Interviewer: The target is 5-hydroxyisourate hydrolase from the Acinetobacter calcoaceticus/baumannii complex: MQLETFNQLASSQARLVLQACVHIPTWVSELIQKRPSSLKSGDSIMAGISTHILSASLGEPATQVLVKLFEETSHGYILIDEQFTDADGRIQAFNVDSFIRGHYQLVFEVADYFQALNTNSFYPRVCIDFKVNDIHQHYHVPLLISPFSYSTYRGS

The starting nanobody, numbered sequentially along its chain, is: QVQLVESGGGLVQAGGSLKVSCAASGRTVSDFAMAWFRQAPGKEREFVSGIYWDGSTRYADSVKGRFTISRDNTKNTVSLQMDSLKPEDTAVYYCAALENPYKYIRRAEYYDYWGQGTQVTVSS

This is the structural model for those sequences.
């Protein structure tokens, strides 16, 4: 990719995404602590990235939320996968193909979710940067949302 | 103006190999994420393989281990080496270019430029 062309596209698209992102280090383990009890150590846990979205205002999983996974490269962030949350509000595994060390970003399109519920909300999207230092681990990055608030933490 | 022209399609026996190429003009292939899509009769166009700006590659599960995408900036081409071909690989293969790095490489509707396609037919 030409640096000049990428900078032109990145400044318009990345500015929209990054300006909407709020990096909030937060901890709310009791509200998103339920892992699927069927996960078995050693056999069922694959290295990679997952998420779980719960609506705190409704007390239920946030289904059909679009979530985008970006990988930071020498040419900036590139989109490597996007999925909708399932009926349990989960994305069990993003398609990372070649899982490498570095910086990643999850972008949660929460405004579309609340708009579909006819609910006013504050954030156009939620962006969470995180580091992958050990490619043999699983990185679970859950999100607890309300129309005007969110929390995240590294899950298990 | 960007133009993409595919070549190298043809008839090949199952288990054989074929290489298709995509020549770009107007701009350099390194300005884009480049991809191959294919469309069999009566089916939707599906992602086959892509190469990002940094040279990293992606493959559909159905072709992983059999197909190899490569980019040659000197010739301004993108190629797809297809080995161990199967009858179900029969399709028109399209080269496509995606300019926006914030669009998902596997979604055909996001691509800005398309070639005319080249037919690949794998006989049993």

Designer: Every structure and binding outcome here is a prediction, with no measured affinity behind it.

Interviewer: What does Glu99Ala do in the binder's CDR3?

Designer: It is predicted to weaken binding. Glu99 has no steady contact with the target, yet the mutant cannot be placed confidently. The contacts don't explain this; perhaps the glutamate supports the loop's shape.

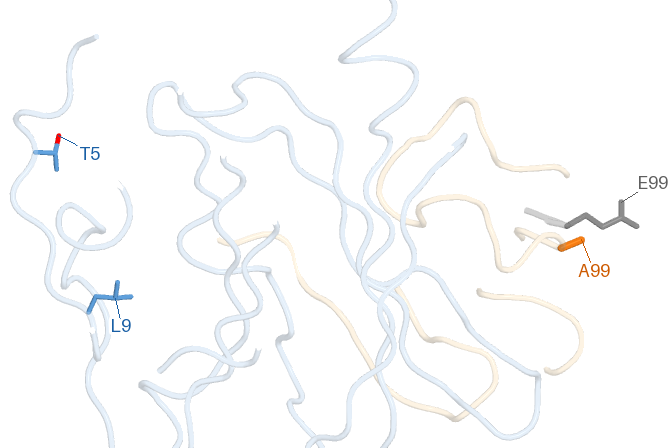
Glu99Ala near target Thr5 and Leu9, with the old side chain gray, the new one orange and target residues blue. These views use one predicted model apiece and draw its polar contacts as dashes; the text goes by what most predictions agree on, which may be fewer bonds.

Interviewer: And Asp54Gln in CDR2 with Tyr102Gly in CDR3?

Designer: Predicted binding is about the same, so neither is kept. Asp54 rests against target Thr73, whereas glutamine hydrogen-bonds to target Glu71. Glycine only grazes target Phe70, where Tyr102 packs. The binder shifts, gaining backbone hydrogen bonds but losing salt bridges to target Glu71 and Asp97, so the effects may cancel.

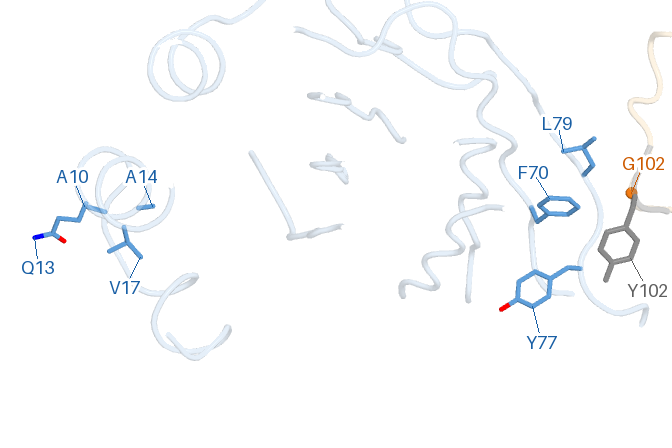
Tyr102Gly beside target Phe70, Tyr77 and Leu79.

Interviewer: What about Trp53Tyr in CDR2 with Glu99Gln?

Designer: The pair is predicted to weaken binding. Trp53 normally lies against target Ile78, and the mutant's placement is uncertain. A smaller ring or the missing charge at 99 could be responsible.

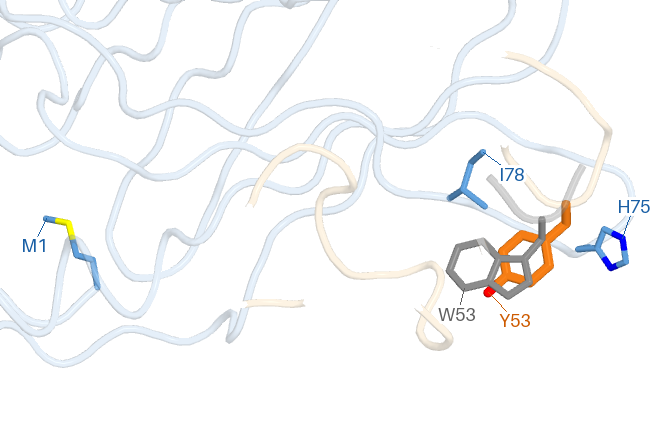
Trp53Tyr near target His75 and Ile78.

Interviewer: And Trp53Tyr alone?

Designer: That too is predicted to weaken binding, again without a reliable pose. Tryptophan's broad double ring probably covers the hydrophobic Ile78, on a target strand, better than tyrosine can. Trp53 stays.

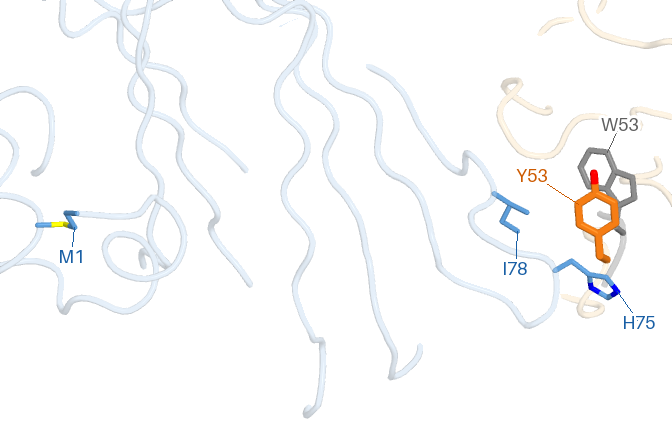
Trp53Tyr as a single change, with target His75 and Ile78.

Interviewer: How does Arg27Leu in CDR1 fare with Tyr104Trp in CDR3?

Designer: Together they are predicted to weaken binding. Arg27 has no stable target contact, while Tyr104 lies along the target strand from Leu79 to Glu82 and hydrogen-bonds to Asp81. No dependable pose emerges. Tryptophan may be too bulky there, though its effect isn't isolated.

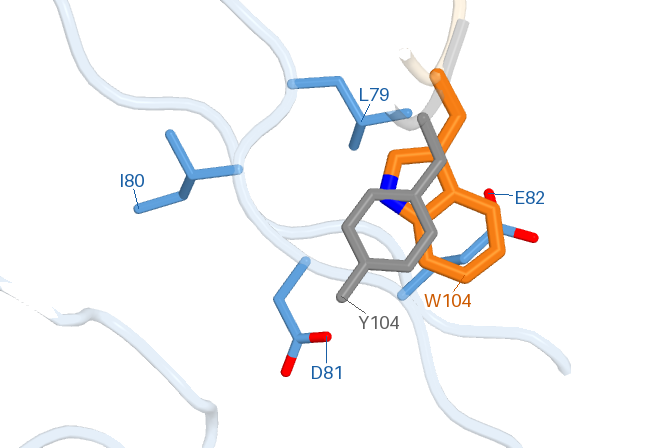
Tyr104Trp beside target Leu79, Ile80, Asp81 and Glu82.

Interviewer: Suppose the changes are Asp54Gly and, in CDR3, Arg106Ala?

Designer: They are predicted to weaken binding, and leave the pose in doubt. The side chains removed pack against target Thr73 and form a salt bridge with target Asp97, respectively. Either loss could matter, as could glycine's flexibility.

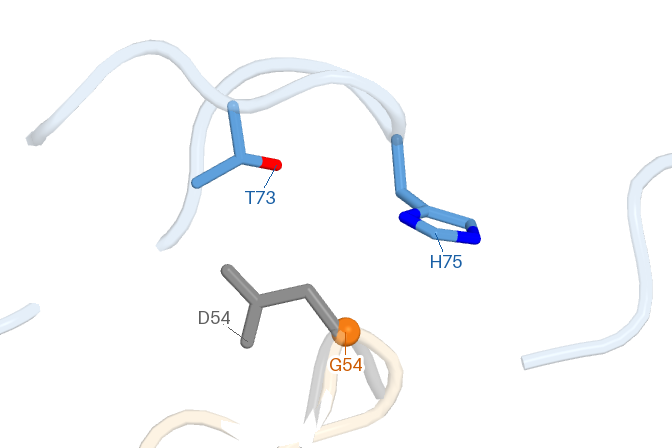
Asp54Gly laid onto the earlier design's pose, near target Thr73 and His75.

Interviewer: What happens with Tyr52Thr in CDR2 and Ile105Arg in CDR3?

Designer: This mutant is predicted to weaken binding and has no trustworthy placement. Tyr52 packs against target Ile78 and hydrogen-bonds to the backbone of target Leu79, a reach threonine probably lacks. Ile105 has no steady target contact, but a charge there might disturb the loop. The start remains the working design.

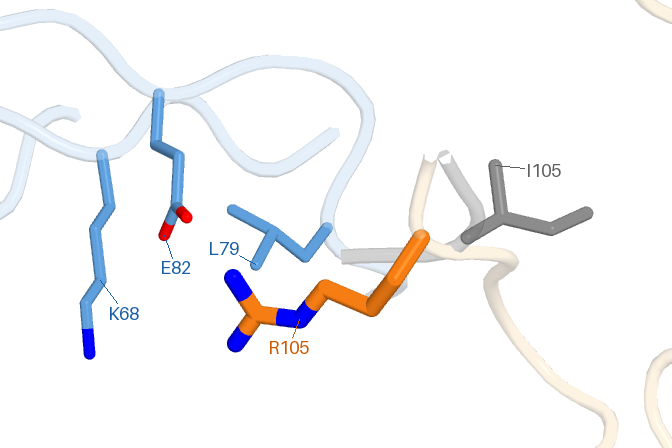
Ile105Arg laid onto the earlier design's pose, near target Lys68, Leu79 and Glu82.

Interviewer: And Ser56Asn in CDR2 with Pro101Ser in CDR3?

Designer: These are predicted to strengthen binding, and both enter the working design. Asn56 hydrogen-bonds to target Glu71, where serine had no lasting contact. Ser101 keeps proline's packing on target Ile78 and its backbone pairing with Leu79, and adds a hydrogen bond to the backbone of target Tyr77. The new bonds may outweigh the salt bridges lost by binder Arg58 and Arg106, but neither change can be credited alone.

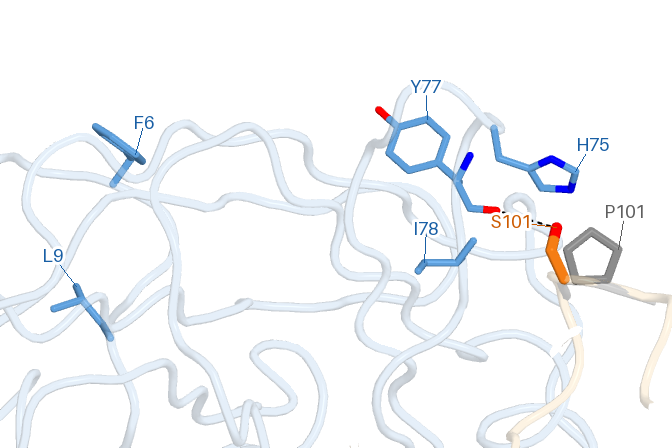
Pro101Ser beside target His75, Tyr77 and Ile78.

Interviewer: What does Tyr104Leu do on that background?

Designer: It is predicted to strengthen binding greatly, and it is carried forward. Leucine still packs against target Leu79, Asp81 and Glu82, giving up tyrosine's contact with Ile80 and hydrogen bond to Asp81. Binder Tyr52 loses its backbone bond, while binder Arg58 gains hydrogen bonds to target Asn95 and the Ile80 backbone. I infer that a compact hydrophobic side chain lets the binder settle better against this strand.

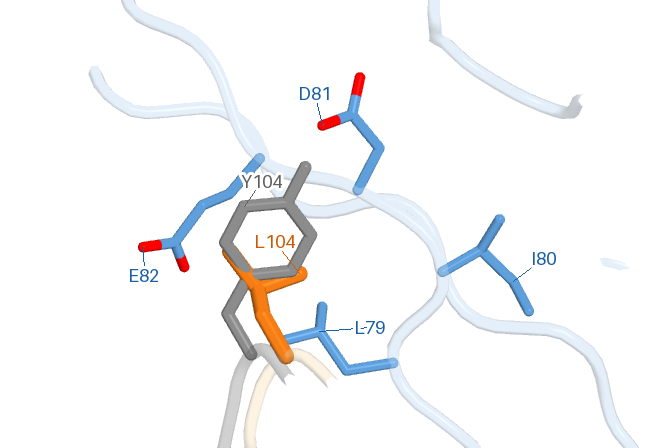
Tyr104Leu along target Leu79, Ile80, Asp81 and Glu82.

Interviewer: What if Ser101Pro and Leu104Tyr restore those two original residues?

Designer: That is predicted to weaken binding sharply, and the pose becomes unreliable. Proline lacks the hydroxyl to bond with the target's Tyr77 backbone, and tyrosine puts a ring back beside target Leu79. Asn56 is still present, so it cannot sustain the gains alone. Ser101 and Leu104 stay.

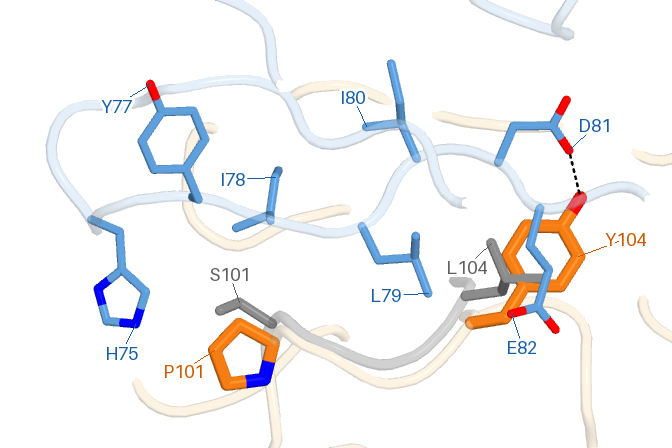
Leu104Tyr and Ser101Pro along target Tyr77 to Glu82.

Interviewer: How about Arg58His and Tyr59Lys in CDR2?

Designer: The combination is predicted to strengthen binding and becomes the working design. Histidine keeps the packing against target Asn95 and Asp97, without arginine's hydrogen bonds. Lys59 bonds to Asp97 through its backbone, as tyrosine did. Binder Arg106 now reaches the target's Ile80 backbone, previously held by Arg58. The shorter histidine may make room, or lysine may suit this acidic surface.

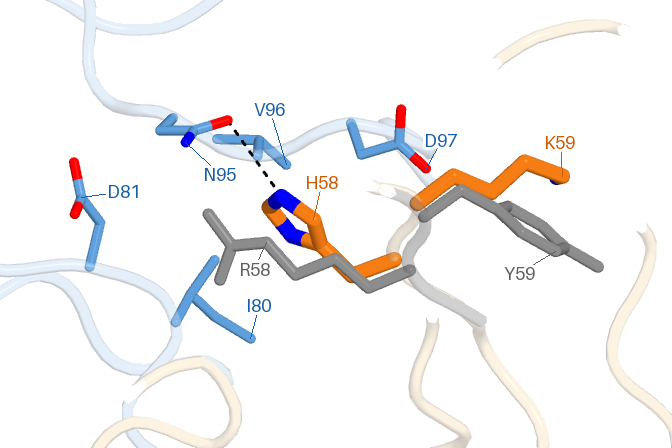
Arg58His and Tyr59Lys near target Ile80, Asn95 and Asp97.

Interviewer: And His58Arg with Lys103Gly in CDR3?

Designer: This pair is predicted to weaken binding severely, with no convincing pose. His58 sits against target Asn95 and Asp97, while Lys103 only brushes target Leu79. Arginine worked at 58 in earlier designs, so I can't simply blame it. It might now compete with binder Arg106, or glycine might loosen CDR3. Neither is kept.

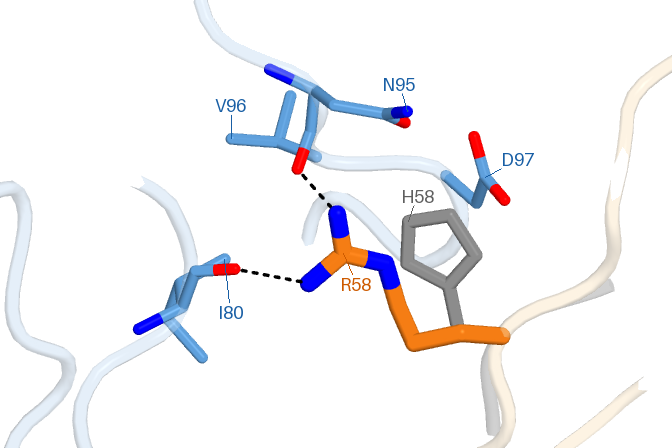
His58Arg beside target Ile80, Asn95, Val96 and Asp97.

Interviewer: What does Arg107Lys do in CDR3?

Designer: It is predicted to leave binding essentially unchanged. Arg107 forms a salt bridge with target Glu82 in the starting design, but by now has no steady contact, and neither does lysine. Swapping one positive residue for another seems to matter little here, and arginine stays.

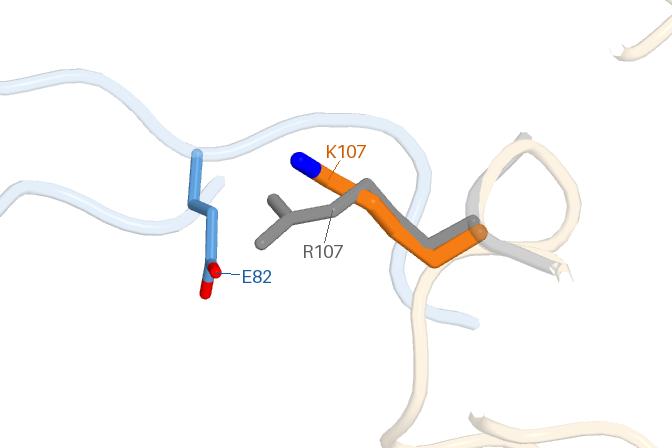
Arg107Lys near target Glu82.

Interviewer: What about Asp54Glu with Arg106Ile?

Designer: They are predicted to weaken binding by a wide margin, and the placement is uncertain. Arg106 now bonds to the target's Ile80 backbone and forms a salt bridge with Asp81; isoleucine's side chain can do neither. Asp54, resting on target Thr73, is already close to the like charge of target Glu71, and a longer acid might increase repulsion. Both could contribute, and neither is kept.

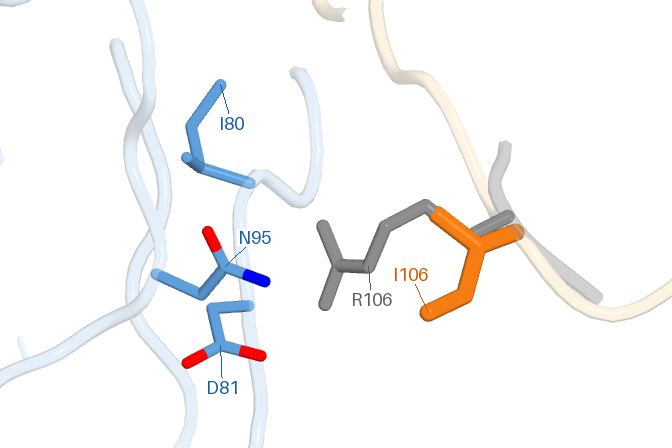
Arg106Ile laid onto the earlier design's pose, near target Ile80, Asp81 and Asn95.

Interviewer: And Asn56Tyr with Ser101Asn?

Designer: This mutant is predicted to weaken binding. In the working design, Asn56 hydrogen-bonds to the backbone of target Ser98 and packs against target Ile100. Tyrosine keeps only the packing, while Asn101 retains serine's contacts. The missing bond at 56 is therefore the likelier cause, though the changes aren't separated.

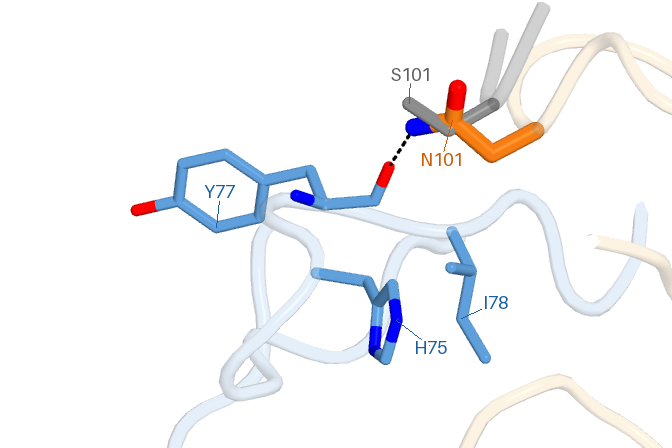
Ser101Asn beside target His75, Tyr77 and Ile78.

Interviewer: Which design is best overall?

Designer: The one carrying Ser56Asn, Arg58His, Tyr59Lys, Pro101Ser and Tyr104Leu. Its interface is confidently modelled, and it is predicted to bind far more strongly than the start: QVQLVESGGGLVQAGGSLKVSCAASGRTVSDFAMAWFRQAPGKEREFVSGIYWDGNTHKADSVKGRFTISRDNTKNTVSLQMDSLKPEDTAVYYCAALENSYKLIRRAEYYDYWGQGTQVTVSS

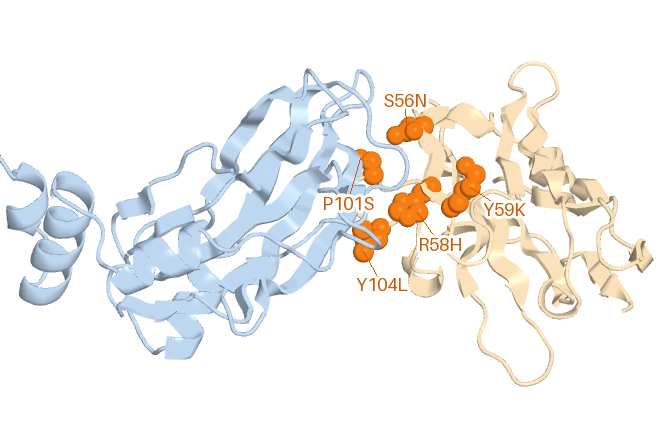
The whole final complex, with the target pale blue, the binder pale orange and side chains that differ from the start as orange spheres.

Interviewer: What does this target want from a binder?

Designer: The predictions favor a close fit along the target strand from Tyr77 to Glu82. Binder Tyr52 and Trp53 cover Ile78 with aromatic rings, a small polar residue at 101 bonds to the strand's backbone, and compact leucine suits 104 better than tyrosine. Arg106 supplies a hydrogen bond and a positive partner for target Asp81. Tyr102 packs against target Phe70 and Tyr77, but may be replaceable.

At the target loop from Asn95 to Ile100, they favor a hydrogen-bonding asparagine at binder position 56 and histidine at 58 alongside Lys59, with framework Lys64 pairing with target Asp97.

They argue against tyrosine at 53 and alanine at 99, even though Glu99 makes no steady target contact. More tentatively, because those changes come in pairs, they discourage shrinking Tyr52, enlarging 104, removing Arg106's charge or placing a longer acid near target Glu71.